Biochemist: The target is an LSM domain-containing protein from Euryarchaeota, with this sequence: MPAKRKYWDEFERNLGKLVEVHTFDGKVYRGFLSSYEEKHGNIYLERVKEKREIDGEERFEVVEGVGIAFRGHNVTRIIFLER

The binder is an antibody Fv, numbered sequentially along each chain, and it starts as: VH: QVQLQESGPGLVKPSETLSLTCTVSGGSNRDRSLYVGWIRQPPGKGLEWIGSIDSDGRTHYNPSLKSRVTISVDTSKNQFSLKMNSMTAADTAVYYCARELLELDFQPDGRMDYFFDYWGQGTLVTVSS VL: QSALTQPPSVSGAPGQRVAISCTGSSANIGGGFAVHWYQQLPRTAPKLLIYGNSERPSGVPDRFSGSQSGTSASLVITGLQPEDEADYFCQSNDEDGNRRVFGTGTKVTVL

Backbone model:
Amino acid sequence: MPAKRKYWDEFERNLGKLVEVHTFDGKVYRGFLSSYEEKHGNIYLERVKEKREIDGEERFEVVEGVGIAFRGHNVTRIIFLER
Amino acid sequence: QVQLQESGPGLVKPSETLSLTCTVSGGSNRDRSLYVGWIRQPPGKGLEWIGSIDSDGRTHYNPSLKSRVTISVDTSKNQFSLKMNSMTAADTAVYYCARELLELDFQPDGRMDYFFDYWGQGTLVTVSS
Amino acid sequence: QSALTQPPSVSGAPGQRVAISCTGSSANIGGGFAVHWYQQLPRTAPKLLIYGNSERPSGVPDRFSGSQSGTSASLVITGLQPEDEADYFCQSNDEDGNRRVFGTGTKVTVL
């Protein structure tokens, strides 16, 4: 989990914007950043899609539900796509 | 979607100032999140990062060029400007603007990584007397 | 380091595998900064091919793959096709993103 204040400032700047989240199990998600928690590194996305390989092509497919909570210890990387 | 296009003069005299504009289209009303970098490529040679700016006006410059370069933004027009003083023949190159994204490594001492997903078509600038 | 080092050229026949190395230092790749790759077809702008060491944007075929180890990275093209003939550039960061550093470029020739 990032310890530097400037990294959490980027989360604040990107609330409501599209982000890409990578997890330790190798999965990749995209969704809109709805909230975050610095203490535990938890990240909450809405309108989430999961990257999948279909017919030799990678694309993002909708994950049903209101959103996904990512526990900080399961996250490896974040890309801010609307920065 | 997002599209970038460079515009400006193709010929600049030695010692004069280059002025280029990058117009971004296909972007929504999210101009605060737009981050643009300027990159150049001398004919037949490699790519050199010039500098980057975000929609809040924060800039980073290549230290080798910083003394001659100013990058600015007009968020009301989704336009980014590059000015480079004291042009010489060595500055002849294709100049690109590109949208810049940020990747954050999620570790205590994690890294901030910038990269360029959409590029303009480029504009050749020739410095000649 | 003002540029990441790449071989000037590599070549292969259609269907073959080619690999392009990208060598940096402890200040960039070896410092934990990711490596990104761009394809530049003749007389066109660069196009993002790989980001975050190994991730492919939508539309990039899976015959392109990237990896990173130590101070170096590699782009591998399998099933080489004539349309892959292009210049390829790696890119990384140093000083926590204050410097974006490009590689020297590699011309891929399809024989």

How does it sit?

Structural biologist: The structures and binding effects I describe, however plausible, are computed and not measured. Heavy-chain CDR-H3 runs along the target's Thr76 to Phe80 strand, pairing backbone to backbone and resting side chains against the helix that carries Tyr7 and Phe11. CDR-H1 meets the target's terminal Arg83, CDR-H2 faces its Glu10 and Arg13, and the light chain reaches its Arg77, Glu20 and N-terminal end.

Biochemist: The first candidate combines heavy-chain D56V and L101Y. Asp56 forms a salt bridge with target Arg13, and Leu101 rests on target Leu81. What is expected for binding?

Structural biologist: Likely much impaired relative to the starting design, which remains the incumbent. No reliable pose emerges. Valine gives up a charge pair and tyrosine may crowd the strand, but I can't separate their effects.

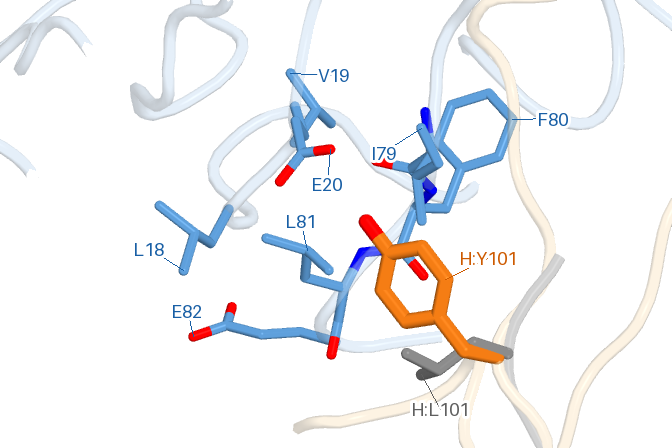
Heavy-chain L101Y laid onto the earlier design's pose near target Ile79, Phe80 and Leu81, with the old side chain gray, the new one orange and target residues blue. These views use one predicted model apiece and draw its polar contacts as dashes; the discussion ignores those that don't recur across predictions.

Biochemist: Heavy-chain Asp105 only grazes target Pro2 and Thr76. Is D105Y predicted to be harmful or helpful?

Structural biologist: Harmful. The tyrosine lies against target Arg77 and hydrogen-bonds to it, while its backbone bonds to Tyr7. However, heavy-chain Phe106 loses target Met1, so the ring may win its contacts by disturbing the loop.

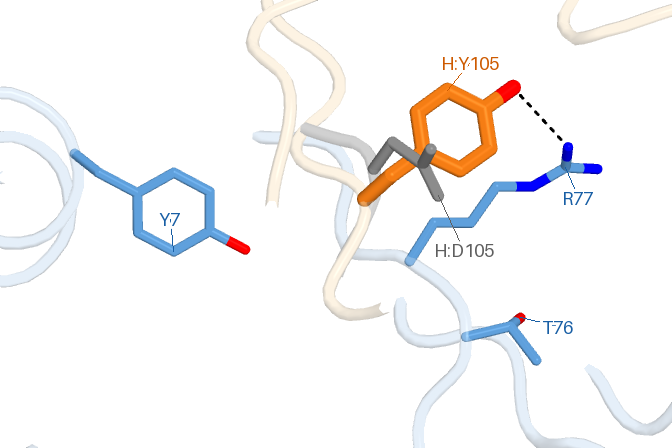
Heavy-chain D105Y with target Tyr7, Thr76 and Arg77.

Biochemist: Heavy-chain Ser33 touches target Lys17 and Arg83, sharing a backbone hydrogen bond with the latter. With S33R, would binding get stronger?

Structural biologist: No, it is predicted to weaken sharply, and the docking becomes uncertain. A long, positive side chain probably fits badly between two positive target residues.

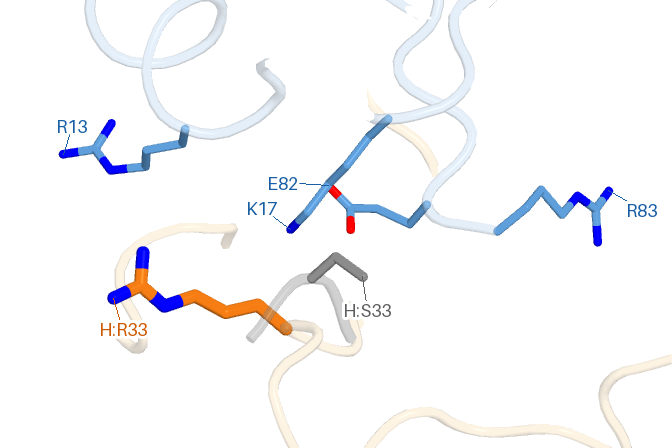
Heavy-chain S33R among target Arg13, Lys17, Glu82 and Arg83.

Biochemist: Say we engineer in heavy-chain R58I and light-chain G52R. Arg58 pairs with target Glu10, though close to Arg13 and Arg83, and the Gly52 backbone bonds to target Arg77. Gain, loss or no real change?

Structural biologist: A large predicted loss, without a dependable pose. Isoleucine removes a salt bridge, and the new arginine could repel Arg77. Either might be responsible.

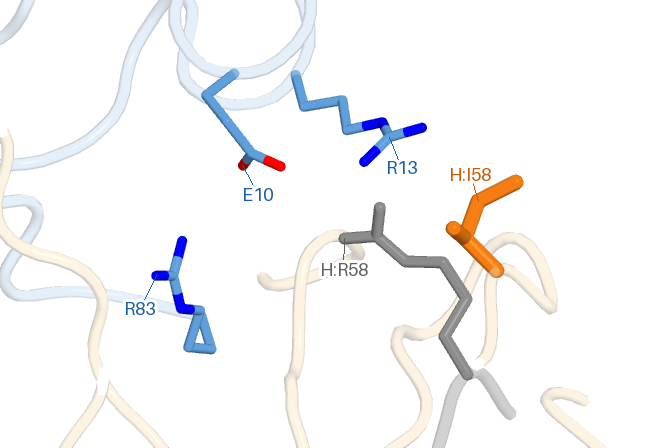
Heavy-chain R58I near target Glu10, Arg13 and Arg83.

Biochemist: Heavy-chain Phe106 nestles among target Trp8, Phe11, Ile43, Val75 and Ile78, with backbone bonds to Met1 and Thr76. The heavy-chain Gly110 backbone bonds to target Tyr7. Verdict on F106V with G110V?

Structural biologist: Strongly detrimental in the prediction, and no convincing complex forms. Valine would underfill that hydrophobic pocket, and replacing glycine could restrict the loop's bend. The pair doesn't tell us which matters more.

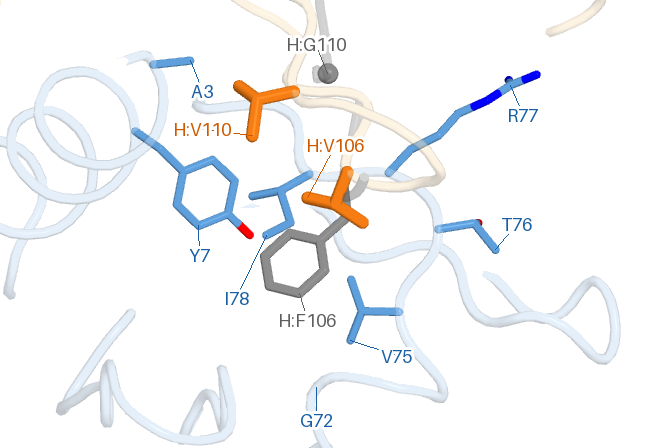
Heavy-chain F106V and G110V with target Tyr7, Val75, Thr76 and Ile78.

Biochemist: Give me a call on heavy-chain L101G with L102T. Leu101 touches target Leu81, while Leu102 lies against Glu10, Phe80 and Arg83 and pairs with the Phe80 backbone.

Structural biologist: Cut; predicted binding is far worse, and the pose is unresolved. Shrinking both leucines presumably strips away hydrophobic cover, and glycine may also loosen the strand pairing.

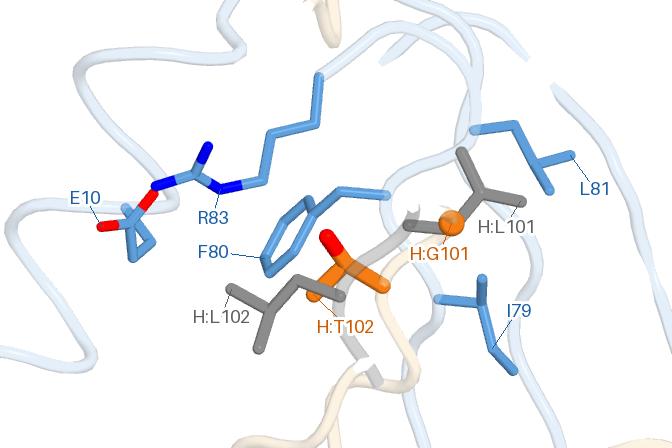
Heavy-chain L102T and L101G laid onto the earlier design's pose by target Glu10, Phe80 and Leu81.

Biochemist: Light-chain Tyr51, in the framework, hydrogen-bonds to target Glu20. How should Y51D compare with the incumbent?

Structural biologist: Binding is likely impaired. There is no trustworthy pose to inspect, but aspartate would replace a hydrogen-bond donor with a negative charge facing a glutamate.

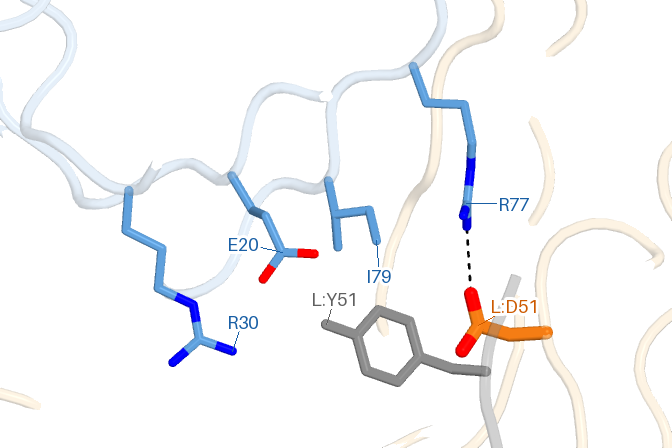
Light-chain Y51D near target Glu20, Arg30, Arg77 and Ile79.

Biochemist: Heavy-chain Glu103 lies across target Arg77 and Ile79, forming a salt bridge with the arginine. Does E103K help or harm?

Structural biologist: It is expected to do severe harm, and the binder finds no clear placement. Reversing the charge probably turns attraction to Arg77 into repulsion.

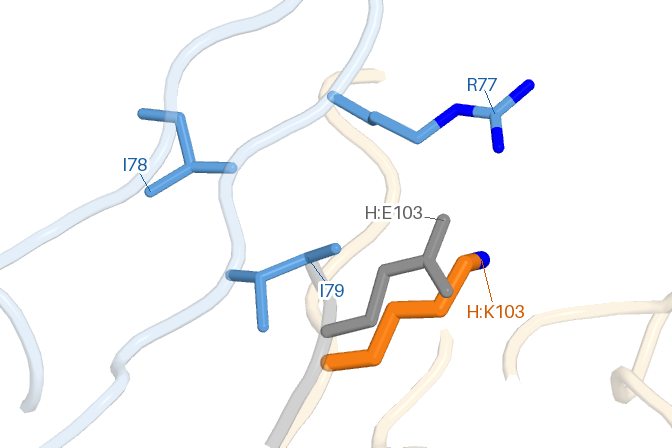
Heavy-chain E103K beside target Arg77, Ile78 and Ile79.

Biochemist: Heavy-chain Asp54 also has a salt bridge, to target Arg13. Would D54Q strengthen binding?

Structural biologist: No, the modelled binding weakens greatly, with no settled pose. Glutamine is longer and neutral, so it likely fails to replace the carboxylate in this largely positive patch.

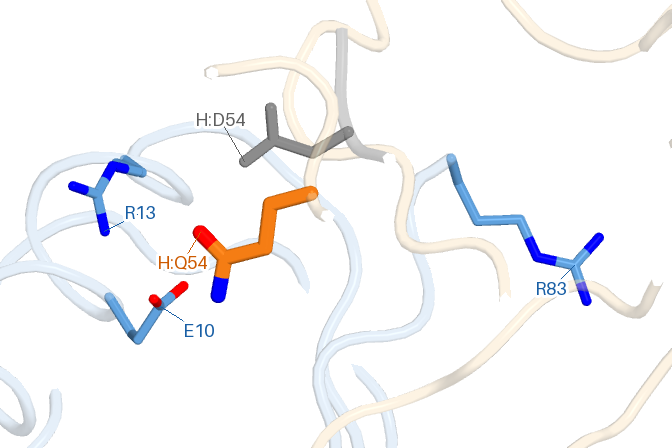
Heavy-chain D54Q near target Glu10, Arg13 and Arg83.

Biochemist: Suppose we introduce heavy-chain Q107L. Gln107 just brushes target Met1, Pro2 and Ala3. Gain, loss or little change?

Structural biologist: A large computed loss, leaving no credible pose. Such faint contacts don't explain it; an effect on the loop's shape is only a guess.

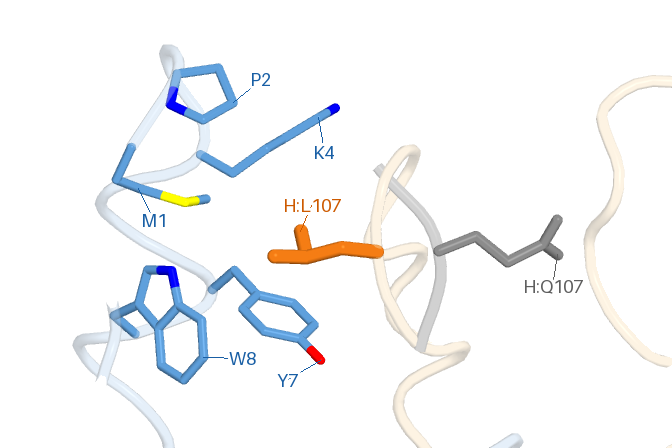
Heavy-chain Q107L by target Met1, Pro2, Lys4, Tyr7 and Trp8.

Biochemist: Back to heavy-chain Arg58, which pairs with target Glu10 beside Arg13 and Arg83. Your verdict on R58K alone?

Structural biologist: Predicted neutral, so the starting design stays. Lysine holds no lasting target contact. Heavy-chain Leu34 also loses its backbone bond to Arg83, and heavy-chain Met112 leaves Glu10. Less repulsion from the target's arginines may offset those losses.

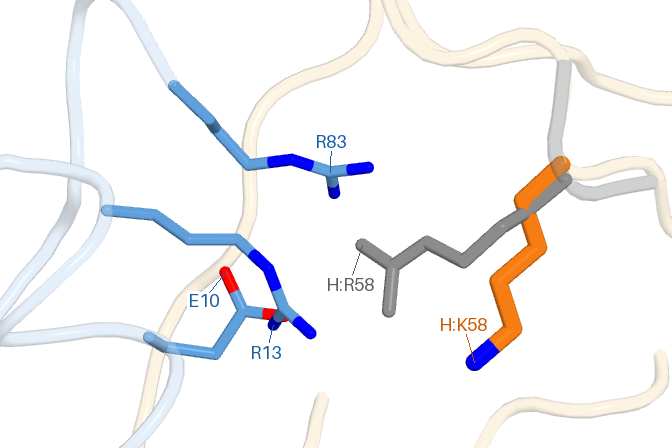
Heavy-chain R58K with target Glu10, Arg13 and Arg83.

Biochemist: Keep, cut or indifferent on heavy-chain S55T with E103L? Ser55 has no persistent contact, and Glu103 has its salt bridge to target Arg77 and its packing on Ile79.

Structural biologist: Keep; predicted binding improves, and this becomes the incumbent. Thr55 still makes no regular contact. Leu103 lies on Arg77 and Ile79, while heavy-chain Asp105 takes over the salt bridge. Heavy-chain Gln107 reaches target Phe24, though Phe106 loses Met1, Trp8 and Gly41. Leucine plausibly suits Ile79 and the arginine's aliphatic stem without lysine's repulsion, but neither mutation appears alone, so the credit goes to the pair.

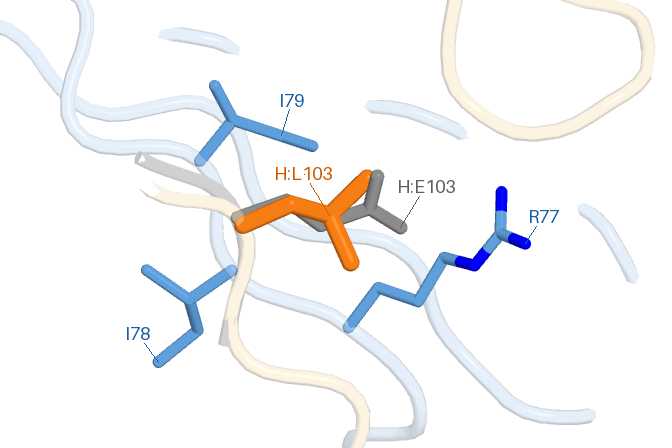
Heavy-chain E103L with target Arg77, Ile78 and Ile79.

Biochemist: On that incumbent, consider heavy-chain L101G with L104Q. Leu101 touches target Leu81. Leu104 sits against Tyr7, Phe11 and Phe80 and pairs with the Ile78 backbone. What is the expected outcome?

Structural biologist: Likely far weaker binding, with no well-defined complex. A polar amide seems ill suited to that aromatic cluster, but L101G was also in an earlier heavy loss, so I can't single out glutamine.

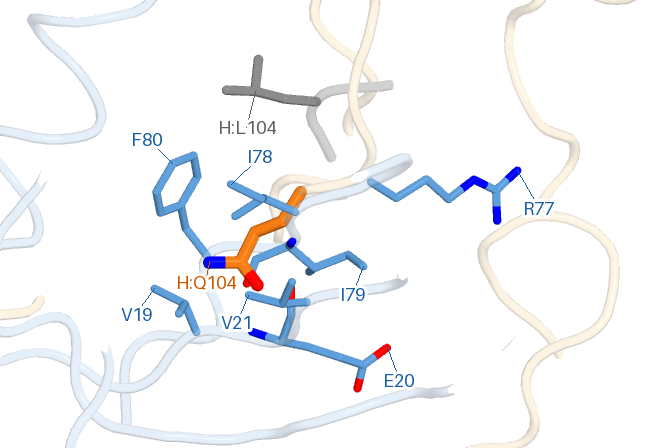
Heavy-chain L104Q laid onto the earlier design's pose near target Arg77, Ile78, Ile79 and Phe80.

Biochemist: Heavy-chain Leu102 rests on target Glu10 and Phe80, and Asp105 now pairs with target Arg77. Are L102M and D105A together helpful or harmful?

Structural biologist: Harmful, by the prediction. Methionine keeps the leucine's contacts, backbone bond included, while alanine merely skims Thr76 and Arg77. Heavy-chain Phe106 gains target Trp8 and Gly72, and Gln107 bonds to the Gly72 backbone, evidently without compensating. I suspect the missing salt bridge, though methionine could contribute.

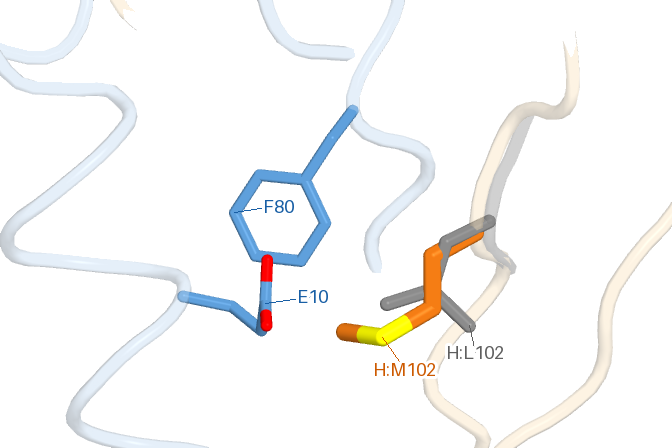
Heavy-chain L102M with target Glu10 and Phe80.

Biochemist: Heavy-chain Leu104 still sits among target Tyr7, Phe11 and Phe80. If the binder carried L104I, would it bind more strongly?

Structural biologist: Yes, binding is predicted to strengthen, making this the new incumbent. Isoleucine keeps Tyr7, Phe80 and the backbone bond to Ile78, and trades contact with Phe11 for packing on Ile78. It stays hydrophobic, and its beta branching may favor the extended backbone that strand pairing needs.

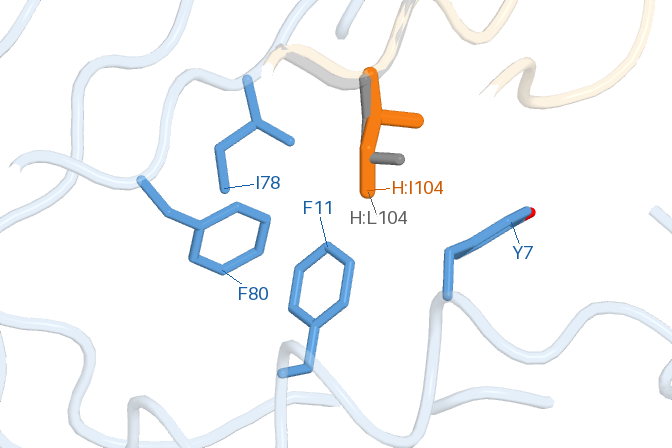
Heavy-chain L104I with target Tyr7, Phe11, Ile78 and Phe80.

Biochemist: In this incumbent, heavy-chain Tyr35 hydrogen-bonds to target Glu10. Say we make Y35A: gain, loss or no real change?

Structural biologist: A predicted gain, and it carries forward. The pose shifts, with Ala35 and heavy-chain Asp54 lying against target Arg83 and heavy-chain Thr55 hydrogen-bonding to its backbone. Light-chain Glu55 loses target His22. Removing the ring probably makes room for the target's C-terminus, outweighing the lost hydrogen bond.

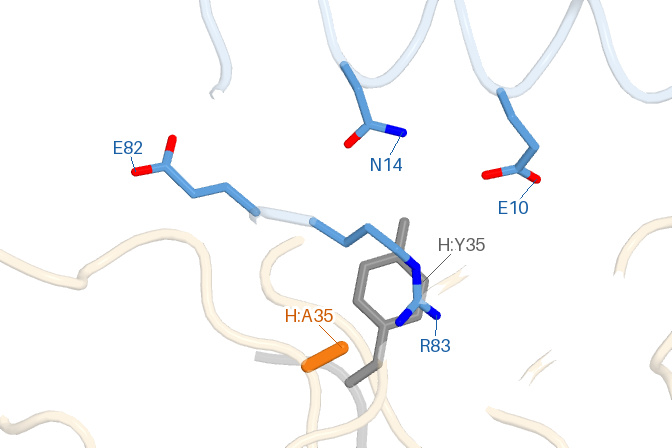
Heavy-chain Y35A with target Glu10, Asn14, Glu82 and Arg83.

Biochemist: Light-chain Phe33, in CDR-L1, has no sustained contact with the target. Verdict on F33Y?

Structural biologist: Neutral in the model, so the incumbent stands. Tyrosine doesn't engage the target either, and its hydroxyl presumably finds no partner there.

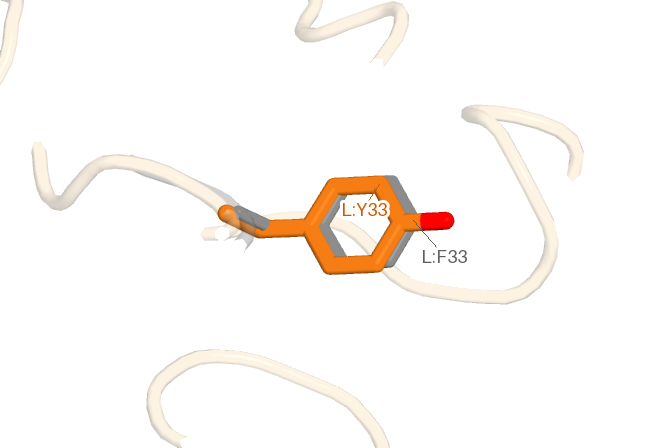
Light-chain F33Y, with no target residue close enough to be drawn.

Biochemist: Heavy-chain Arg58 now lies against target Arg13, still paired with Glu10 and near Arg83. What's your call on R58K in this setting?

Structural biologist: Indifferent; predicted binding is flat, and arginine stays. Lysine retains the salt bridge and the Arg13 contact and is clear of Arg83, while heavy-chain Met112 loses Glu10. Either positive side chain seems adequate.

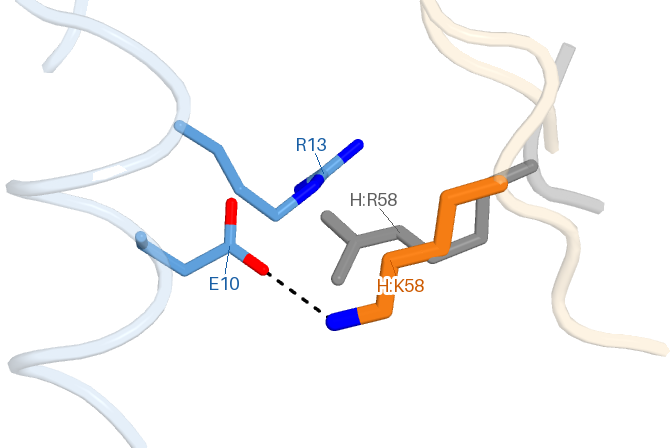
Heavy-chain R58K with target Glu10 and Arg13.

Biochemist: Which design comes out best overall?

Structural biologist: The one carrying heavy-chain Y35A, S55T, E103L and L104I, with the light chain unchanged. It is predicted to bind far better than the start, and its interface is modelled with confidence. Its sequences are: VH: QVQLQESGPGLVKPSETLSLTCTVSGGSNRDRSLAVGWIRQPPGKGLEWIGSIDTDGRTHYNPSLKSRVTISVDTSKNQFSLKMNSMTAADTAVYYCARELLLIDFQPDGRMDYFFDYWGQGTLVTVSS VL: QSALTQPPSVSGAPGQRVAISCTGSSANIGGGFAVHWYQQLPRTAPKLLIYGNSERPSGVPDRFSGSQSGTSASLVITGLQPEDEADYFCQSNDEDGNRRVFGTGTKVTVL

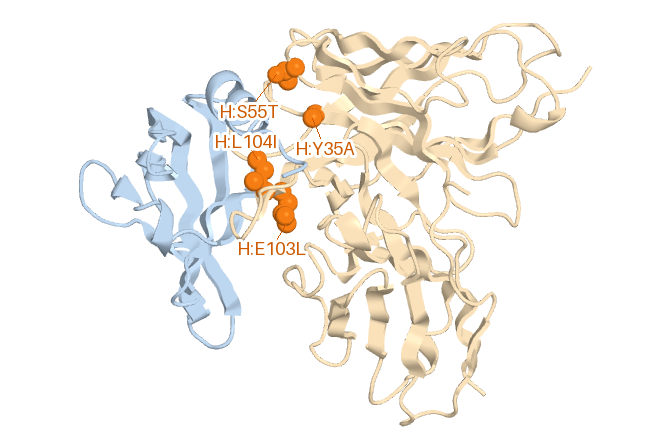
The whole final complex, with the target pale blue, the binder pale orange and side chains that differ from the start as orange spheres.

Biochemist: So what does this target want from a binder?

Structural biologist: The predictions favor a CDR-H3 that pairs with the target's strand through heavy-chain positions 102, 104 and 106 and covers it with hydrophobic side chains. That means leucines at 101 to 103, isoleucine at 104 against target Tyr7 and Phe80, and phenylalanine at 106 in the pocket by Phe11 and Ile43, although several of these preferences rest on paired mutations. Target Arg77 is best met by acidic partners, here heavy-chain Asp105 and light-chain Glu55.

Around target Arg83, they favor small side chains at heavy-chain 33 and 35, along with Asp54 and Thr55, and the final model adds a salt bridge from heavy-chain Glu100. Heavy-chain 58 can face target Glu10 with arginine or lysine.

They disfavor positive charge at heavy-chain 33 or 103, aspartate in place of light-chain Tyr51, tyrosine at heavy-chain 105, and combinations that shrink the hydrophobic stretch or make it polar. They also favor keeping heavy-chain Gln107 over leucine, though its contacts don't say why.